A nanobody interface with lactoylglutathione lyase

The starting design was a nanobody (VHH) of 123 residues, set against a patch of strands and loops on lactoylglutathione lyase from an Actinomycetes bacterium. Nothing was measured in a laboratory: the structures were computed, and each effect was judged from a model's assessment of the predicted interface.

Target sequence: MKPVGVQHVSIGVHDLAASITFYNLLGMTVDPSRPTFSVDGAWMQAGAQQVHLILTEKATPGLENHFAVIVDDLEACLNELGEQGVDAFRLNHVQGAGRQAFINDPSGNVIELNQPD

Starting binder sequence: QVQLQESGGGLVQAGGSLRLSCTTSGLISRILVMSWFRQAPGEEREFVGAILRPLGLTDYADSVKGRFTISRDNAKNTFYLQMNSLKTEDTAVYYCAANRGVVGRKASGYTYWGQGTQVTVSS

Predicted complex (target, then binder):
């Protein structure tokens, strides 16, 4: 078995409209090809991969359950987010791990912003 | 519903060391970030450092990096600020702060605050 990549990650959100707005702020766009499912959601495009939003009332998982997005300029991204009221936890630079910061989406999901070395 | 209490402040000579404690109580199960701030008279509160639970990752202000260390005691619900190589400019009231979500260096992002403990560094 030889996987060729990650196709998507799926996360629970508490407010679909607010979450779409937030992921638009991260430069992701709604994929309108999402079929009708029994659960409401959205597919957000991030480069060649997707983040799938599923509307739920379930509690958001802890920090260990996060995903990362690649950015080309972490400081510029954090400044832009800060202007929109999104605070971040910056990590010390660890060689080989990239420059990293954490943010929350409106449902409390943790997202890592990663500028590779 | 979360209470923070600082202790361990006092008078210390420049070059000395001091350890501050922040004891947490109440509904603390979901605290994600704990931070130390300090405030000298007439100044704004200044970020000192933070620790991100559960991973134990830390962030420090440049002015204290290499001299101050944040740690925790899992058994006692207590966070520490170890302050080494103290300087007169470290003189301030030190505050423990905490939040359930991701926050950074801005004091306005923190929901829970202690009462503060005075640290005075004499020359």
């Amino acid at each position: 078995m030889k996987p060729v990549g990650v196709q998507h990650v799926s996360i629970g959100v508490h407010d679909l409209a607010a979450s779409i707005t937030f992921y638009n702020l991260l430069g992701m766009t709604v994929d309108p090809s999402r079929p009708t499912f029994s659960v409401d959601g959205a597919w957000m495009q991030a480069g060649a991969q997707q983040v799938h939003l599923i509307l739920t009332e379930k509690a958001t998982p802890g920090l260990e359950n996060h995903f990362a997005v690649i950015v080309d300029d972490l400081e510029a991204c954090l400044n832009e987010l800060g202007e929109q009221g999104v605070d971040a936890f910056r990590l010390n630079h660890v060689q080989g791990a990239g420059r990293q910061a954490f943010i929350n989406d409106p449902s409390g999901n943790v997202i890592e912003l990663n500028q590779p070395d | 519903q979360v209470q923070l209490q600082e202790s361990g402040g006092g008078l210390v000579q420049a070059g000395g060391s001091l350890r501050l404690s922040c004891t947490t109580s109440g509904l603390i199960s979901r605290i994600l970030v704990m931070s130390w701030f300090r405030q000298a008279p007439g100044e704004e509160r200044e970020f000192v450092g933070a620790i991100l639970r559960p991973l134990g990752l830390t962030d420090y202000a440049d002015s204290v990096k290499g001299r101050f260390t944040i740690s925790r005691d899992n058994a006692k619900n207590t966070f520490y600020l170890q302050m080494n190589s103290l300087k007169t400019e470290d003189t301030a009231v030190y505050y423990c702060a905490a939040n359930r979500g991701v926050v950074g260096r801005k004091a306005s992002g923190y929901t829970y605050w202690g009462q503060g403990t005075q640290v005075t560094v004499s020359s």

Residues are numbered sequentially along each chain rather than by an antibody scheme. Target residues are identified as such, and all others belong to the binder.

The binder used all three of its recognition loops, CDR1 to CDR3. Leu32 of CDR1 joined Leu52, Pro54 and Leu55 of CDR2 around target Leu63. Val33, Leu52 and Asp59 lay against target Phe89, with Leu52 also reaching target Phe102. Leu57 covered target Leu91, and the backbone of Thr58 was hydrogen-bonded to target Asn92. In CDR3, Val102 nestled among target Ala88, Phe89, Phe102, Ile103 and Asn104, bonding to the last through its backbone, while the backbone of Gly104 bonded to target Asp87 and Ala88.

(1) The first variant, p.Leu32Gln + p.Pro54Ser, put polar residues in place of two nonpolar ones that rested on target Leu63. Predicted binding stayed about where it was, and the starting sequence remained the working design. Gln32 only brushed target Leu63, Asn104, Gly108 and Val110, and Ser54 only brushed target Leu63 and Glu64. The original packing at these positions was probably dispensable.

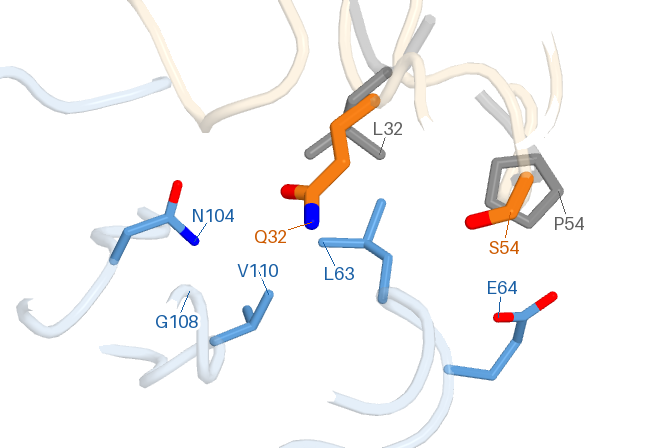
The p.Leu32Gln + p.Pro54Ser sites, with old side chains in gray, new ones in orange, and target Leu63, Glu64, Asn104, Gly108 and Val110 in blue. Throughout, dashed lines are the polar contacts of just the one model drawn; some don't hold up in repeat predictions, and the text doesn't count them.

(2) The variant p.Leu32Gln + p.Pro54Ser + p.Val102Ile repeated that pair and enlarged the CDR3 valine seated by target Phe89 and Phe102. In the presence of all three mutations, predicted binding appeared enhanced, and this became the working design. Ile102 kept the valine's contacts and added target Val110. Gln32 and Ser54 settled against target Leu63, Gln32 hydrogen-bonded to target Asn104, and Leu57 reached target Phe102. Comparison with variant 1 attributed the gain to isoleucine on this background, perhaps because its extra carbon filled the hydrophobic site more fully.

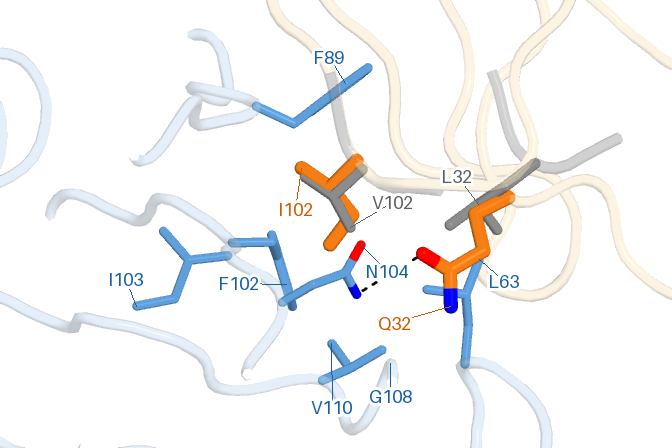
The p.Val102Ile and p.Leu32Gln sites among target Leu63, Phe89, Phe102, Asn104 and Val110.

(3) In p.Arg53Val + p.Arg105Tyr, two arginines were replaced that had grazed target Leu63 and Asn92, respectively. The computed verdict was strongly detrimental, and the pair was dropped. Val53 made no lasting contact, while Tyr105 lay against target Phe89 and bonded to the backbone of target Arg90. Gly104 lost its bond to target Asp87, suggesting that the tyrosine's new contacts may have come at the cost of shifting CDR3.

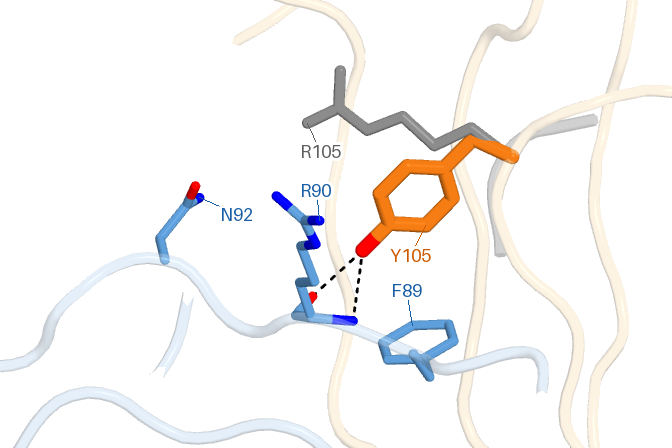
The p.Arg105Tyr site with target Phe89, Arg90 and Asn92.

(4) The p.Thr58Val + p.Arg100Phe variant was built from the working design, in which Thr58 only skimmed target Phe89, Leu91 and Asn92, and Arg100 had no persistent target contact. It was predicted to be the stronger binder, and both mutations were carried forward. Val58 skimmed the same residues and Phe100 found no steady partner, so the contacts did not explain the gain.

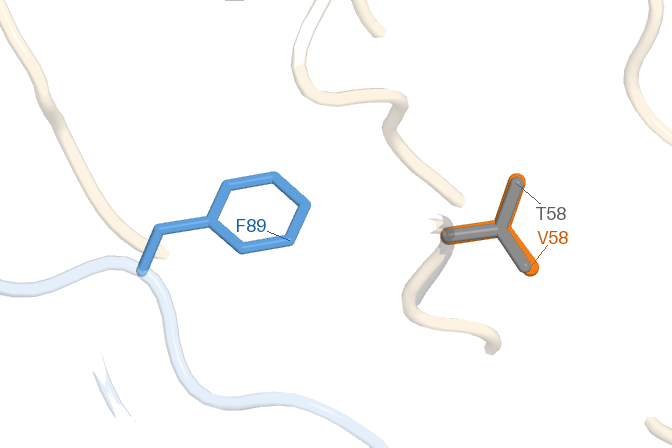
The p.Thr58Val site beside target Phe89.

(5) The mutations p.Leu52Gln + p.Leu55Val altered two CDR2 leucines. Leu52 had lain on target Phe89 and Phe102, and Leu55 on target Leu63, Glu64, His66 and Phe102. Were the binder to take on both, the predicted result would be a large loss of binding, so neither was kept. Gln52 met target Leu63 and Phe89, and Val55 retained only target Leu63 and Glu64. Withdrawal of both from target Phe102 was a likely cause, along with lost hydrogen bonds from Gln32 to target Asn104 and from Asp59 to target Asn92.

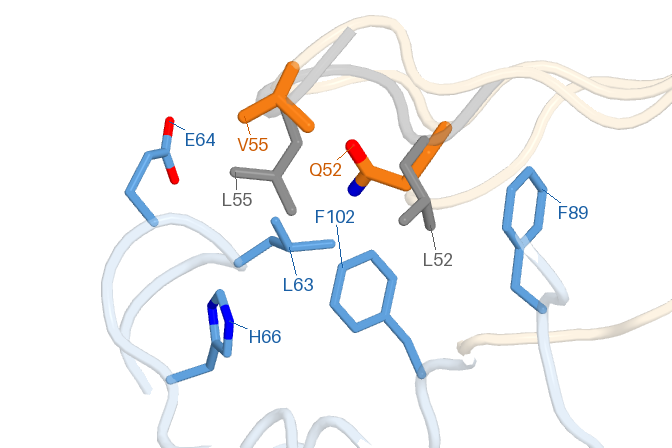
The p.Leu52Gln + p.Leu55Val sites with target Leu63, Glu64, His66, Phe89 and Phe102.

(6) The variant p.Ile102Tyr + p.Gly104Gln changed the isoleucine seated by target Phe89 and Phe102 and the glycine bonded to target Asp87 and Ala88. When it came to this pair, modelled binding got far worse, and the working design stood. The binder could not be placed reliably, leaving no new contacts to read. Larger side chains may have prevented the close approach of CDR3.

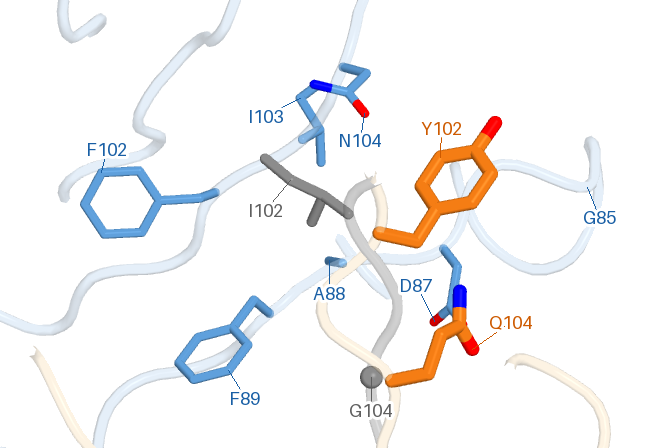
The p.Ile102Tyr + p.Gly104Gln variant laid onto the working design's pose, near target Asp87, Ala88, Phe89, Phe102 and Asn104.

(7) Next came p.Ile51Leu + p.Asp59His + p.Val103Asn. Ile51 had grazed target Phe89, and Val103 target Asp87 to Phe89, whereas Asp59 pressed against target Phe89 and Arg90 and bonded to target Asn92. With these mutations, predicted binding appeared diminished, and they were set aside. Leu51 and Asn103 remained marginal. His59 added contact with target Leu91 but bonded to the backbone of target Arg90 in place of target Asn92, possibly a poor exchange.

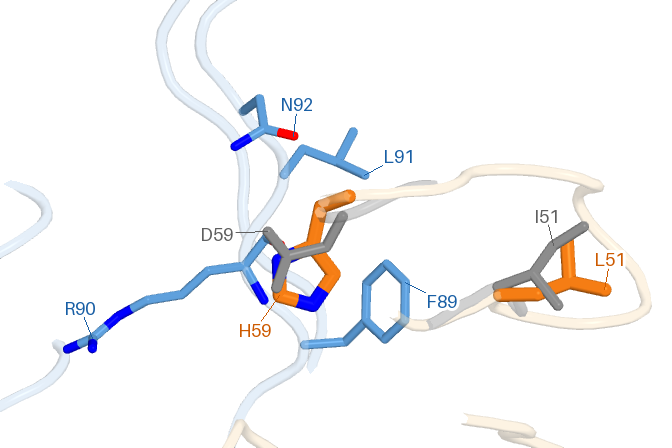
The p.Asp59His and p.Ile51Leu sites with target Phe89, Arg90, Leu91 and Asn92.

(8) The variant p.Gln32Lys + p.Ser54His + p.Leu57Tyr spanned two loops. Gln32 had engaged target Leu63 and Asn104, Ser54 had brushed target Leu63 and Glu64, and Leu57 had covered target Leu91 and Phe102. The prediction was strongly detrimental, and the variant was discarded. Lys32 lay on target Leu63 and Val110 without the glutamine's hydrogen bond, while His54 and Tyr57 kept their predecessors' partners. Target Asn92 lost its bonds to Asp59 and the Tyr60 backbone, and its contact with Lys65. These losses probably contributed to the decline.

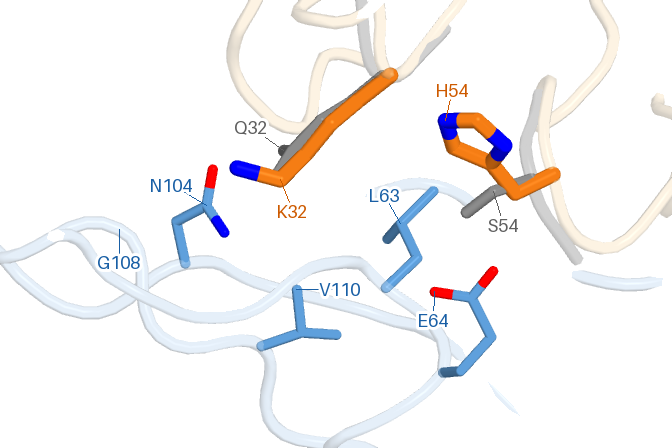
The p.Gln32Lys and p.Ser54His sites with target Leu63, Glu64, Asn104, Gly108 and Val110.

(9) Built from the same working design, p.Ser54Arg + p.Arg105Asn replaced residues in light contact, the first with target Leu63 and Glu64 and the second with target Asn92. It was computed to be the weaker binder and was not retained. Arg54 lay against both its neighbours and formed a salt bridge with target Glu64, while Asn105 made no lasting contact. An exposed salt bridge may not have repaid the cost of shedding water, or the removal of Arg105 may have mattered.

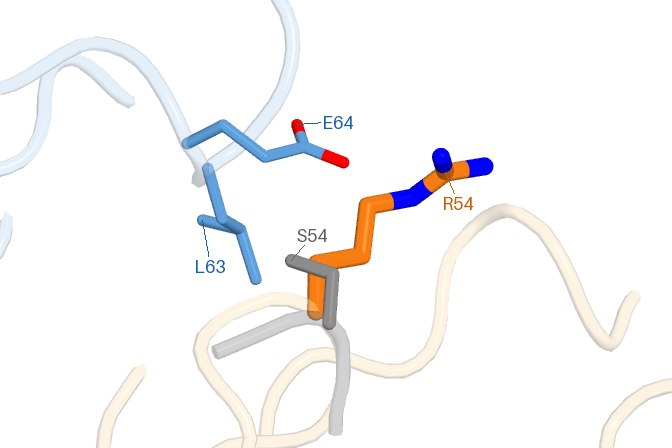
The p.Ser54Arg site with target Leu63 and Glu64.

(10) The pair p.Ile51Ala + p.Arg53Trp changed CDR2 residues that only skimmed target Phe89 and Leu63, respectively. Taking it on was predicted to improve binding, and the variant became the working design. Ala51 and Trp53 made the same faint contacts, and Ile102 no longer pressed on target Val110. The contacts offered no explanation, although an effect on the shape of CDR2 was conceivable.

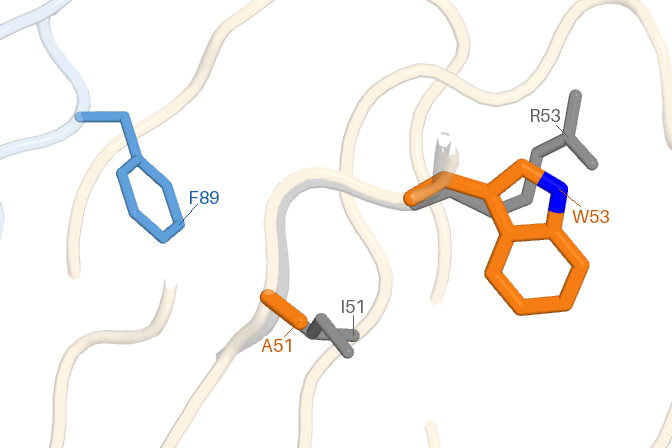
The p.Ile51Ala + p.Arg53Trp sites with target Phe89.

(11) The variant p.Ala51Trp + p.Leu57Tyr + p.Gly104Tyr introduced three aromatic residues. Ala51 had grazed target Phe89, Leu57 had covered target Leu91 and Phe102, and Gly104 had bonded to target Asp87 and Ala88. Here predicted binding got much worse, and nothing was carried forward. Trp51 and Tyr57 kept the earlier partners. Tyr104 held target Asp87 and reached target Arg90, but lost the backbone pairing with target Ala88. Asp59 and Tyr60 also lost their bonds to target Asn92, suggesting that the added bulk disturbed the binder's seating.

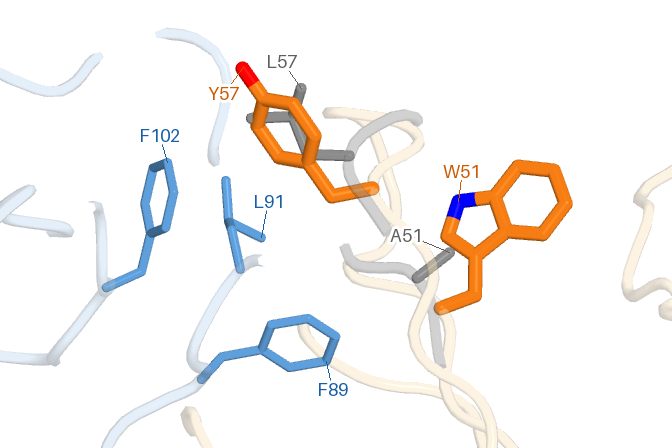
The p.Leu57Tyr and p.Ala51Trp sites with target Phe89, Leu91 and Phe102.

(12) In p.Ala50Leu + p.Leu52Ile, both original residues had rested on target Phe89, and Leu52 also on target Phe102. In the presence of the pair, modelled binding appeared greatly diminished, and the working design was unchanged. No dependable arrangement of the complex emerged. Since both replacements were hydrophobic, the difficulty probably lay in shape, through extra volume at position 50, branching nearer the backbone at 52, or both.

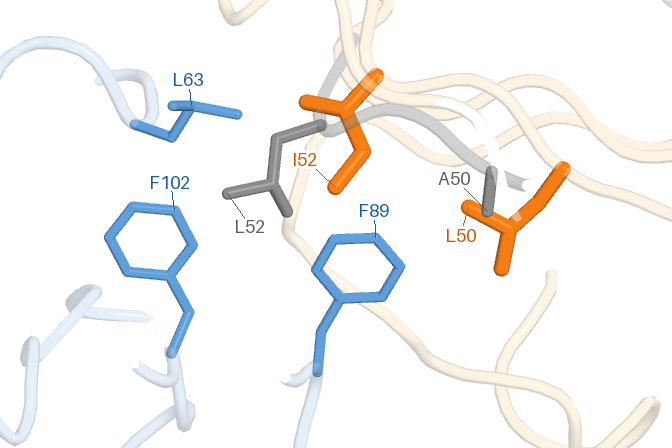
The p.Ala50Leu + p.Leu52Ile sites with target Leu63, Phe89 and Phe102.

(13) The variant p.Ser54Leu + p.Gly104Leu replaced the serine bordering target Leu63 and Glu64 and the glycine bonded to target Asp87 and Ala88. The computed verdict was severely detrimental, and both mutations were left behind. The binder's position was too uncertain to assign contacts. As in variants 6 and 11, a side chain at 104 may have been incompatible with the backbone geometry that glycine allowed.

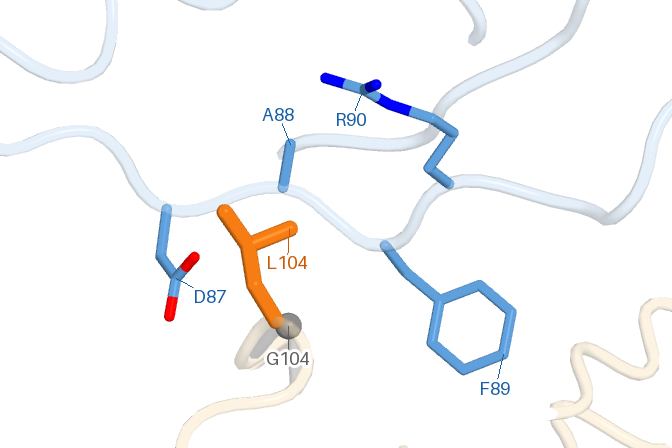
The p.Gly104Leu site, with the variant laid onto the working design's pose, beside target Asp87, Ala88, Phe89 and Arg90.

(14) The working design next received p.Leu52Asn + p.Ser54Gly + p.Ile102Met. Leu52 and Ile102 had shared target Phe89 and Phe102, and Ser54 had brushed target Leu63 and Glu64. The variant was predicted to be by far the weaker binder and was dropped. Asn52 held only target Phe89, Gly54 stayed peripheral, and Met102 traded target Ala88 for target Val110. Ala50 and Asp59 slipped from target Phe89, and Leu55 from target Glu64. Poorer coverage of the two aromatic rings was a plausible cause.

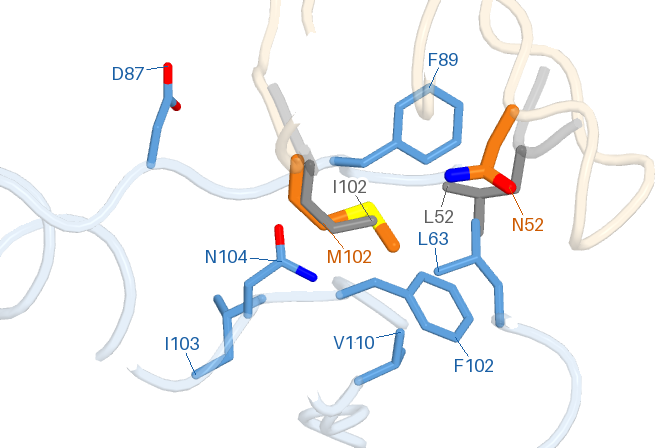
The p.Ile102Met and p.Leu52Asn sites with target Leu63, Phe89, Phe102, Asn104 and Val110.

(15) The mutations p.Leu52Tyr + p.Leu55Trp + p.Arg105Val replaced one leucine on target Phe89 and Phe102, another on target Leu63 and Glu64, and the arginine grazing target Asn92. Were the binder to adopt them, the expected result would be a large loss of binding, and the working design was retained. The model gave no trustworthy placement. Large rings may have overfilled spaces suited to leucine, though the arginine's removal could also have contributed.

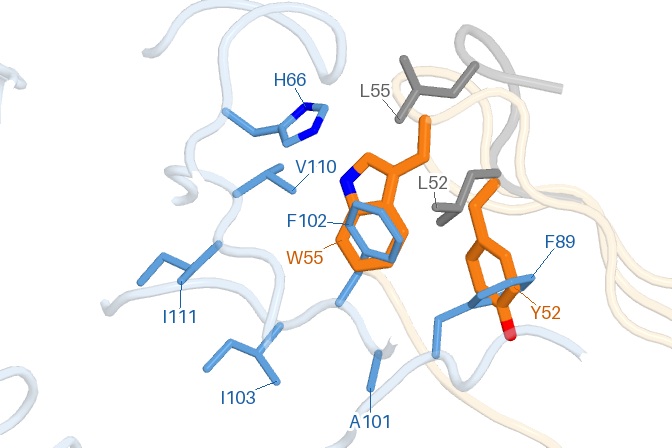
The p.Leu55Trp and p.Leu52Tyr sites, with the variant laid onto the working design's pose, near target His66, Phe89, Phe102 and Val110.

(16) The variant p.Ser54Asn + p.Leu57His + p.Asp59Glu altered CDR2 alone. Ser54 had bordered target Leu63 and Glu64, Leu57 had covered target Leu91 and Phe102, and Asp59 had engaged target Phe89, Arg90 and Asn92. Predicted binding got worse, and the mutations were not kept. Asn54 and His57 had the same partners as before. Glu59 added target Leu91 and bonded to both the side chain and backbone of target Asn92, but Tyr60 and Lys65 lost their hold on that residue. The longer acid may have displaced them, and histidine may have suited a nonpolar site less well than leucine.

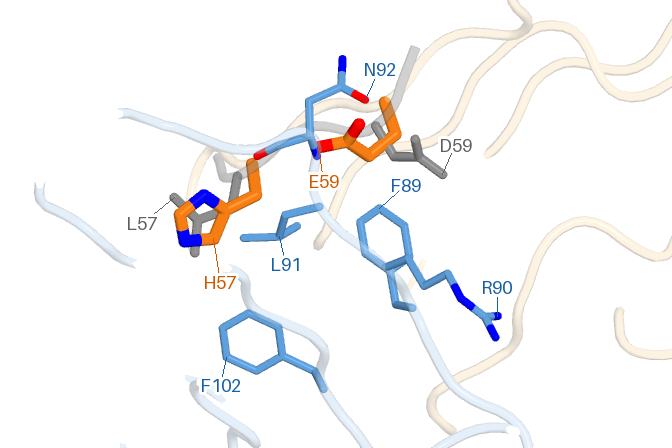
The p.Asp59Glu and p.Leu57His sites with target Phe89, Arg90, Leu91, Asn92 and Phe102.

The best design overall was variant 10, which carried p.Leu32Gln + p.Ile51Ala + p.Arg53Trp + p.Pro54Ser + p.Thr58Val + p.Arg100Phe + p.Val102Ile. It was predicted to bind far better than the starting design, and its interface was modelled with confidence.

Final binder sequence: QVQLQESGGGLVQAGGSLRLSCTTSGLISRIQVMSWFRQAPGEEREFVGAALWSLGLVDYADSVKGRFTISRDNAKNTFYLQMNSLKTEDTAVYYCAANFGIVGRKASGYTYWGQGTQVTVSS

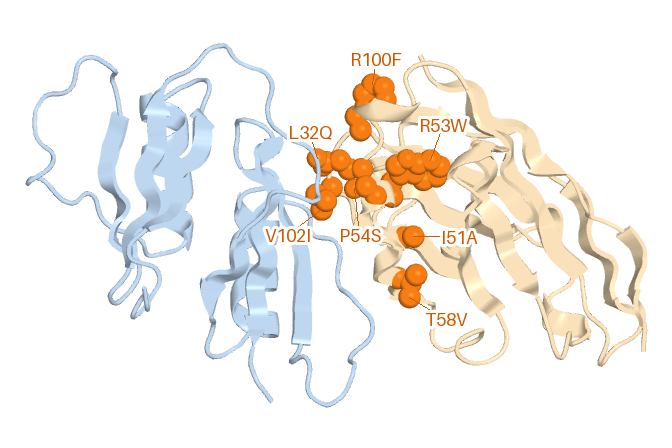
The whole final complex, with the target in pale blue, the binder in pale orange and the side chains that differ from the start as orange spheres.

The predictions favored closely fitted aliphatic side chains over the hydrophobic patch formed by target Leu63, Phe89, Leu91 and Phe102. Val33, Ala50, the leucines at 52, 55 and 57, and Ile102 supplied them, and only the isoleucine's benefit was isolated. Around this core, the favored design had Gln32 and the Ile102 backbone bonded to target Asn104, and a glycine at 104 bonded to target Asp87 and Ala88. A short acid, Asp59, shared target Asn92 with framework residues Tyr60 and Lys65. Further gains came from paired changes at 58 and 100 and at 51 and 53, which made little or no direct contact.

The predictions disfavored variants with polar, aromatic or differently branched residues at 52, extra bulk at 50, rings at 57, tyrosine or methionine at 102, or replacements of Leu55, Asp59, Gly104 or Arg105, although each of these was tried only alongside other mutations. Preserving the hydrophobic fit and its surrounding hydrogen bonds was a better guide to predicted binding than adding new contacts.